The target is the two-component-system connector protein YcgZ from Pantoea.

Target sequence: MPDKSSETLSCTLREQHLSDEAAIRYLTVGKIVCELMSAEKPINRKAICCKLLKRLEHAGCQEEERVYYRLIRMLFGRY

Starting antibody Fv, with each chain numbered sequentially: VH: EVKLEESGGGLVQPGGSMKLSCAASGFTFDDYLMNWVRQSPEKGLEWVAEIMSMGDISAIYYAESVKERFTILRDDSKSSVYLQMNSLRAEDTGIYYCSRPPDGDDEDYFMVMGVWGAGTTVTVSS VL: DIQMTQSPTSLSASVGETVTITCRTSENINDELTWYQQKQGKSPQVLVYNNDKLDDGVPSRFSGSGSGTQYSLKINSLQPEDFGTYYCQHYYRLPWTFGGGTKLEIK

All structures and outcomes here are computed predictions rather than measurements, and real binding may differ.

What happens with light Y91F, which removes the hydroxyl from a CDR-L3 tyrosine that grazes target R70? The variant ranks level with the starting design, which remains the template, the best design so far on which each variant is built. The phenylalanine rests against target R73, and the hydroxyl appears to contribute little.

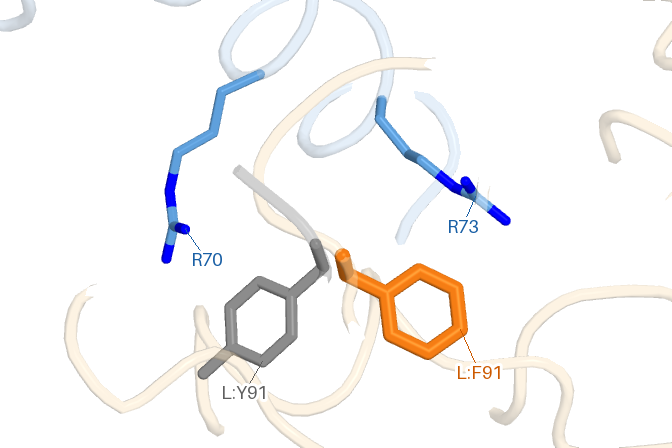
Light Y91F near target R70 and R73, with the old side chain gray, the new one orange and target residues blue. These views use one predicted model apiece and draw its polar contacts as dashes; the discussion ignores those that don't recur across predictions.

Heavy S53 in CDR-H2 brushes target F76, and heavy M111 in CDR-H3 lies against target R70 and R73. How does heavy S53Y/M111D fare? It ranks lower and is set aside. No reliable pose emerges, so lost methionine packing and crowding by the tyrosine are only possible explanations.

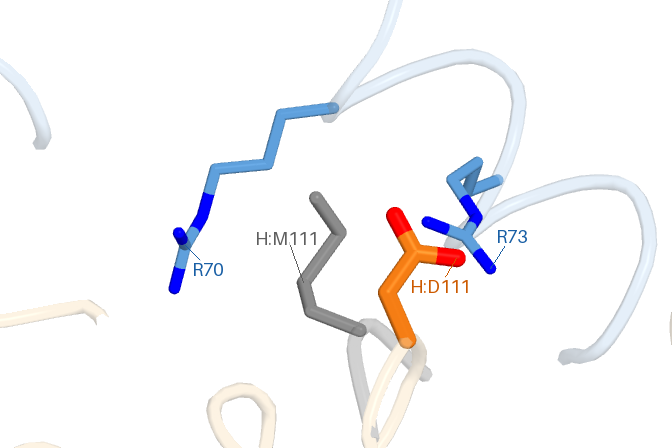
Heavy M111D laid onto the template's pose, beside target R70 and R73.

Heavy F110 in CDR-H3 makes a backbone hydrogen bond to target R73 and lies across R73, M74, G77 and R78. What does heavy F110D do? This variant ranks higher and becomes the template. The aspartate keeps the hydrogen bond and gives up the ring's packing, while heavy D31 gains a salt bridge to target R78 and heavy M52 reaches target Y69. A small acid probably suits this arginine-rich patch better than a bulky ring.

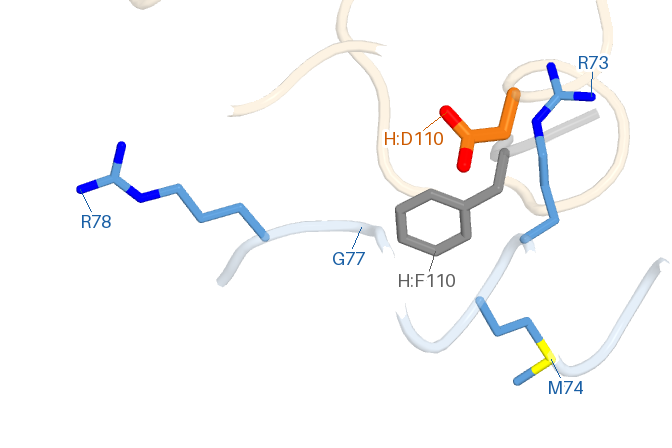
Heavy F110D with target R73, M74, G77 and R78.

In CDR-L3, light Y92 meets target R66 through packing and a backbone hydrogen bond, while light R93 touches and hydrogen-bonds to target Q62. Where does light Y92F/R93F rank? Higher, and both edits enter the template. Light F92 keeps the tyrosine's contacts, and light F93 trades the hydrogen bond for packing along target Q62, E63 and R66. Light Y91 also gains a backbone hydrogen bond to target R70, and light E32 no longer sits near the like charge of target E21. Replacing a positive charge near target R66 with a broad ring plausibly helps, though neither edit is tested alone.

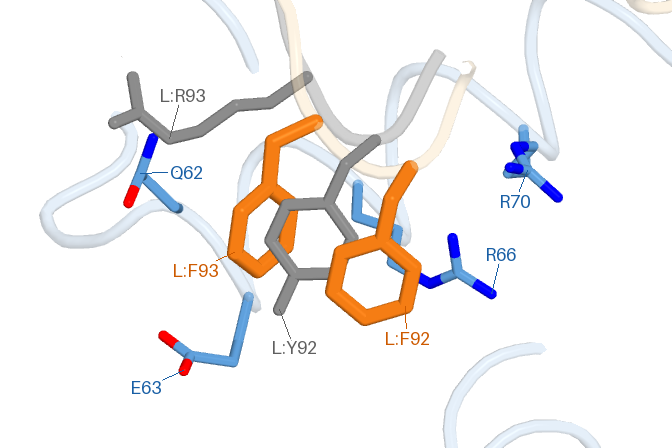
Light Y92F/R93F with target Q62, E63, R66 and R70.

Heavy D31 in CDR-H1 touches target Y79, and heavy M52 in CDR-H2 sits among target Y69, I72, R73 and F76. What comes of heavy D31E/M52R? The pair ranks higher and is carried forward. Heavy E31 forms a salt bridge and a backbone hydrogen bond with target R78, and heavy L33 now pairs backbone to backbone with that residue. Heavy R52 hydrogen-bonds to target Y69 and the G77 backbone while lying against R73 and F76. This polar network seems to outweigh the repulsion expected from target R73, although the credit cannot be divided between the edits.

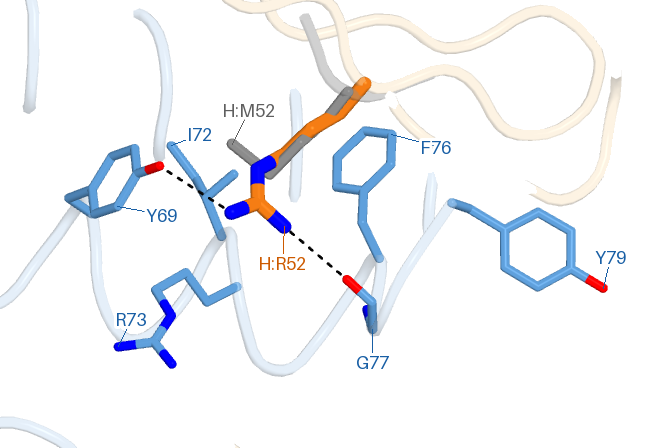
Heavy M52R among target Y69, I72, R73, F76, G77 and Y79.

Besides its backbone bond, heavy L33 contacts target R78 and Y79, while heavy D108 in CDR-H3 forms a salt bridge with target R73. How does heavy L33M/D108E compare? The ranking hardly moves, and the template stays. Methionine reproduces the leucine's contacts, and glutamate bridges to target R70 as well as R73. The added salt bridge brings no evident gain in this pairing.

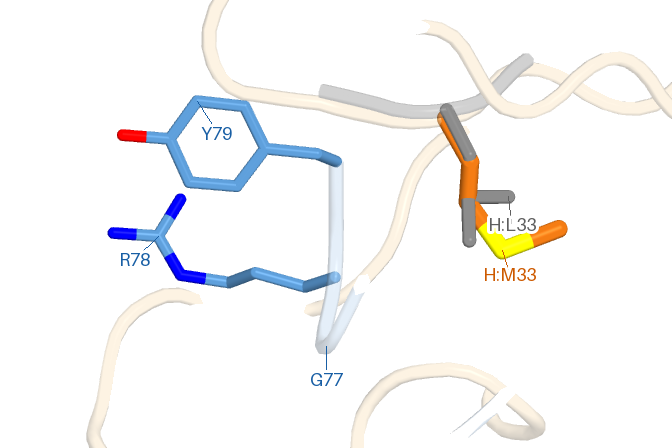
Heavy L33M beside target G77, R78 and Y79.

What follows from heavy R52L, which replaces the arginine bonded to target Y69 and G77? The variant ranks far lower and is dropped. Leucine still touches target Y69 and F76, but its side chain cannot form hydrogen bonds. The pose shifts, and heavy L33 loses its backbone pairing with target R78. The arginine therefore seems to help position the target's tail against CDR-H1.

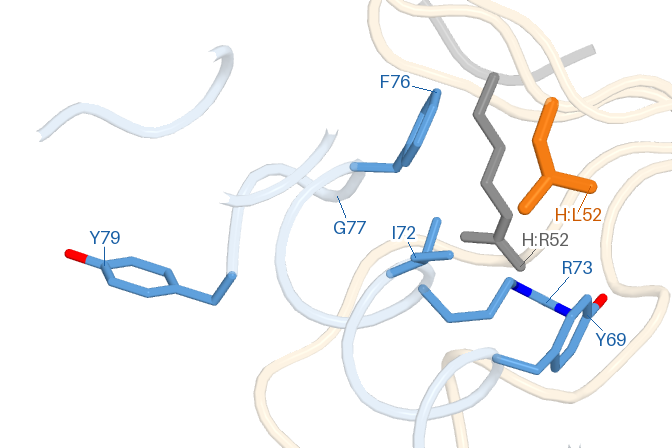
Heavy R52L with target Y69, R73, F76, G77 and their neighbours.

What does heavy D108E do alone, lengthening the acid paired with target R73? It ranks about even with the template and is not kept. Glutamate makes the same salt bridge, suggesting that either length serves here.

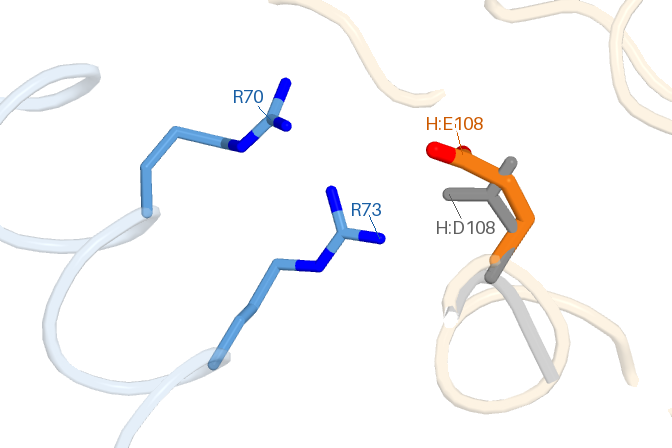
Heavy D108E near target R70 and R73.

Light W96 in CDR-L3 lies against target Y69, which heavy R52 hydrogen-bonds along with target G77. How does heavy R52Y with light W96F turn out? It ranks far lower, leaving the template unchanged. Light F96 still meets target Y69, and heavy Y52 touches target F76 and bonds to its backbone. However, the arginine's hydrogen bonds vanish, and target R78 loses its salt bridge to heavy E31 and its backbone pairing with heavy L33. The resemblance to heavy R52L points to the missing arginine, though the light edit may contribute.

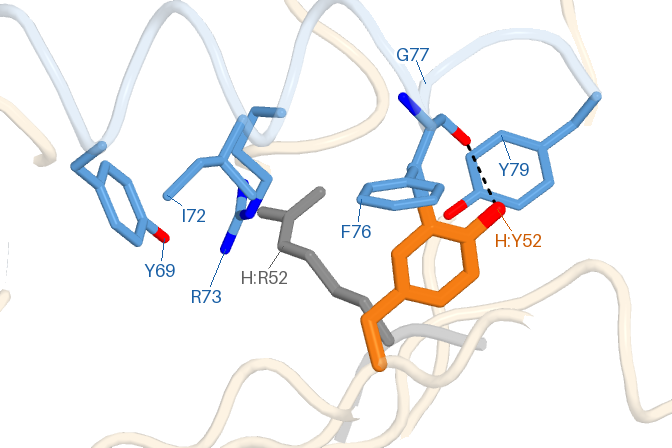
Heavy R52Y with target Y69, R73, F76, G77 and their neighbours.

Light N30 in CDR-L1 only skims target R66, whereas heavy L33 lies along target R78 and Y79. What is the result of heavy L33M with light N30Q? The combination ranks far lower and is discarded. Methionine retains the leucine's contacts, and glutamine just reaches target E21. Elsewhere, heavy R52 loses its hydrogen bond to target Y69 and its packing against R73. That disturbance may explain the drop, despite a new salt bridge from light E27 to target R66.

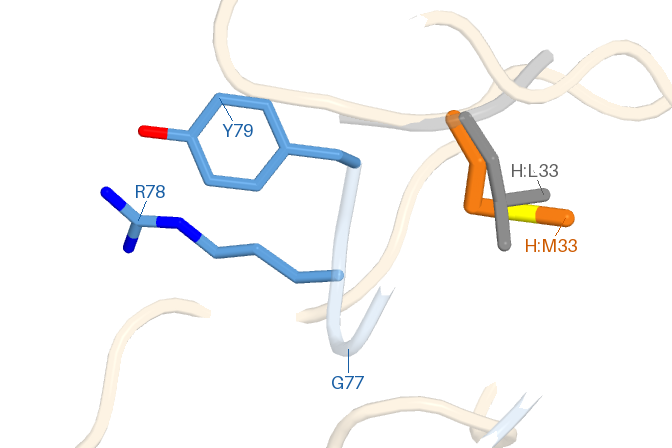
Heavy L33M with target G77, R78 and Y79.

And light N30Q by itself, at that glancing contact with target R66? Its rank is essentially the template's, so the asparagine stays. Glutamine makes only faint contact with target L18, E21 and R66, as expected at the rim of an interface. This edit alone does not account for the preceding drop.

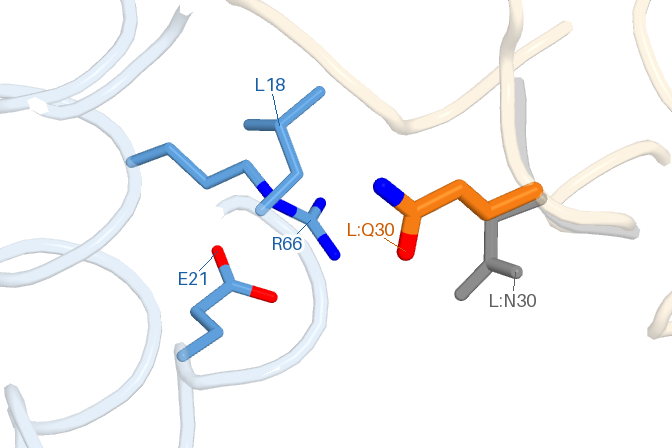
Light N30Q near target L18, E21 and R66.

Heavy S58 in CDR-H2 lightly touches target L53 and F76. What if heavy S58V accompanies light N30Q, next to target R66? There is no real change in rank, and neither edit is adopted. Valine grazes target L53 and glutamine grazes target R66, so both probably remain too peripheral to add much.

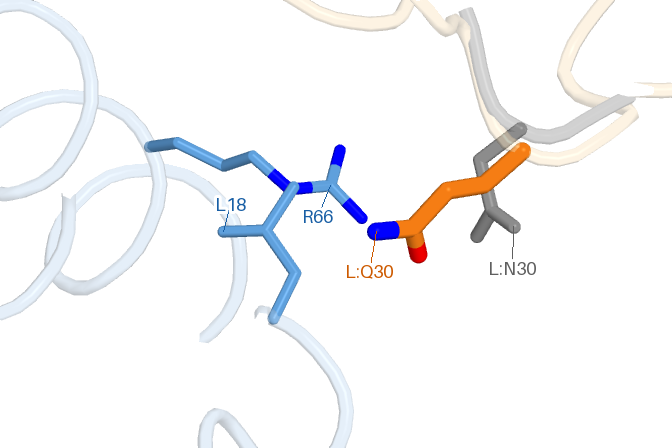
Light N30Q near target L18 and R66.

Heavy E50 in CDR-H2 hydrogen-bonds to target Y69, and heavy L33 holds target R78 and Y79. Where does heavy L33T/E50L land? Far lower than the template, which is retained. The complex cannot be placed with confidence. Leucine lacks the glutamate's hydrogen-bonding group, and threonine offers less nonpolar surface than leucine, so either edit could be responsible.

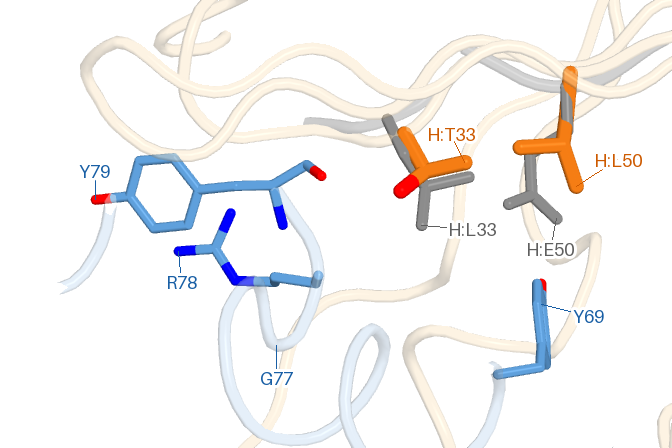
Heavy L33T/E50L laid onto the template's pose, with target Y69, G77, R78 and Y79.

Light L94 in CDR-L3 has marginal contact with target Q62, E65 and Y69. What does light L94R bring? It ranks far lower and is rejected. With no dependable pose, contacts cannot explain the result. A long, charged side chain may fit poorly beside target Y69, even with the acidic E65 nearby.

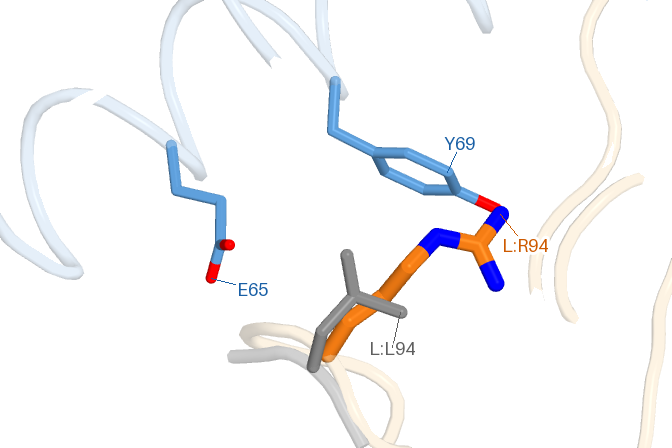
Light L94R laid onto the template's pose, beside target E65 and Y69.

How does heavy L33M behave alone, where leucine meets target R78 and Y79? It ties roughly with the template, which keeps its leucine. Methionine preserves the backbone bond and packing with target R78 but not the Y79 contact, and heavy D103 gains a salt bridge to target R78. Since heavy L33M and light N30Q are each tolerated, their joint penalty appears to arise from the combination.

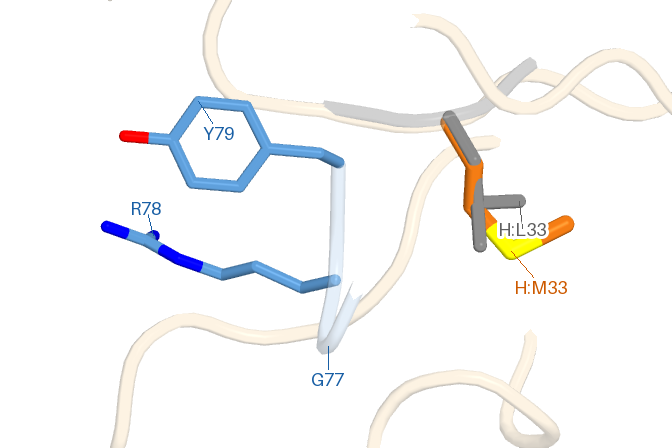
Heavy L33M alongside target G77, R78 and Y79.

Heavy G104 in CDR-H3 sits just within reach of target R78. What is the effect of heavy G104E? The variant ranks lower, so glycine remains. The glutamate forms no salt bridge and still only brushes target R78. Heavy D103 gains a backbone hydrogen bond to that arginine, but packing is lost between heavy L33 and target Y79, and between heavy D56 and target K46. The loop may depend on glycine's small size or flexibility.

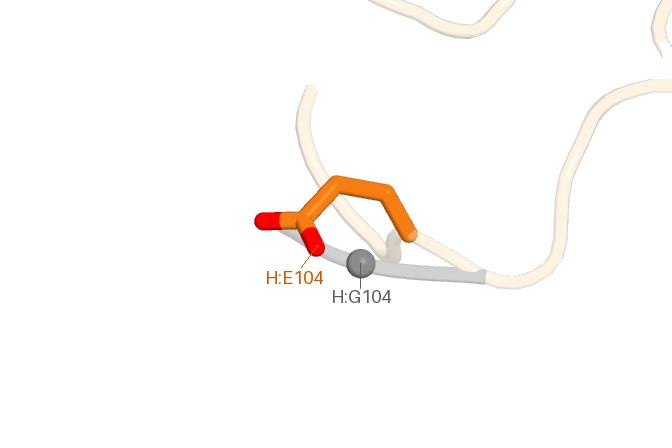
Heavy G104E, with no target residue close enough to be drawn.

Heavy D110 presses against target R73 and forms a salt bridge with it, while heavy L33 pairs with the backbone of target R78. How does heavy L33Y/D110T rank? Far lower, and the template stands. No trustworthy pose is available. Threonine removes a charge partner for target R73, and tyrosine may crowd the target's tail, but the two effects cannot be separated.

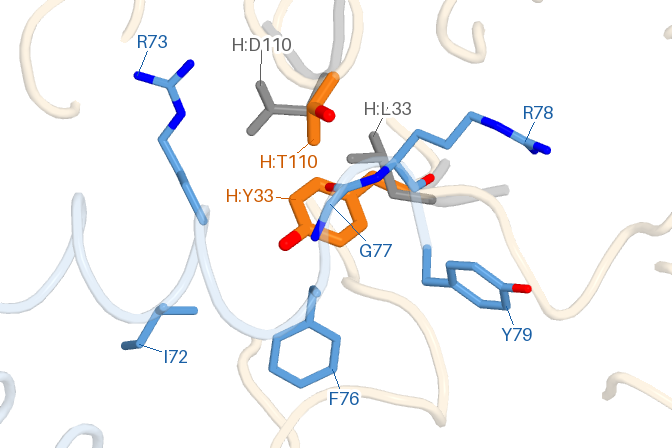
Heavy L33Y/D110T laid onto the template's pose, with target I72, R73 and F76 through Y79.

The best design overall carries heavy D31E/M52R/F110D and light Y92F/R93F. It ranks far higher than the starting antibody, and its interface is predicted with confidence.

Final sequence: VH: EVKLEESGGGLVQPGGSMKLSCAASGFTFDEYLMNWVRQSPEKGLEWVAEIRSMGDISAIYYAESVKERFTILRDDSKSSVYLQMNSLRAEDTGIYYCSRPPDGDDEDYDMVMGVWGAGTTVTVSS VL: DIQMTQSPTSLSASVGETVTITCRTSENINDELTWYQQKQGKSPQVLVYNNDKLDDGVPSRFSGSGSGTQYSLKINSLQPEDFGTYYCQHYFFLPWTFGGGTKLEIK

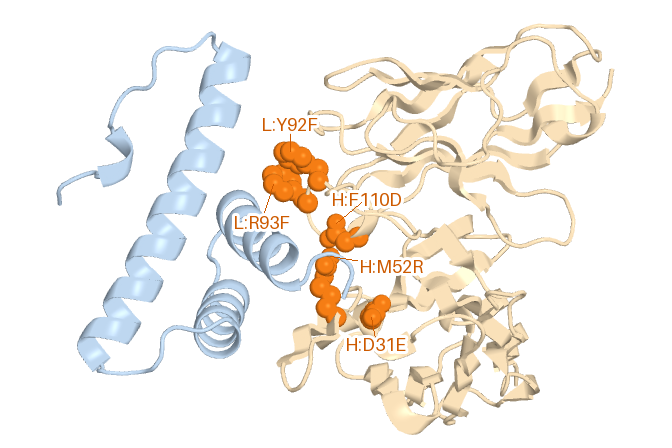
The final complex, with the target pale blue, the binder pale orange and side chains that differ from the start as orange spheres.

The predictions favor a binder that meets this target's basic surface with well-placed acids: heavy E31 at target R78, heavy D108 and D110 at target R73, heavy D56 at target K46, and light E32 at target R66. Glutamate serves equally at heavy 108. Amid these acids they favor arginine at heavy 52, linking target Y69 to the G77 backbone, with heavy E50 also bonding to target Y69. Leucine at heavy 33 pairs with the target's tail, and methionine can substitute, though not alongside light N30Q. Nonpolar packing completes the modelled interface, with light F92 and F93 along the helix bearing target Q62 and R66, heavy M111 and light W96 at target Y69, and heavy M54 and I57 around target R45 and F76.

The predictions disfavor leucine at heavy 52, arginine at light 94 and glutamate at heavy 104. On the weaker evidence of paired edits, they also argue against tyrosine at heavy 52, threonine or tyrosine at heavy 33, aspartate at heavy 111, and removing the acids at heavy 50 and 110. Negative charge appears to help only where the geometry suits it, and edits tolerated separately still need to be checked together.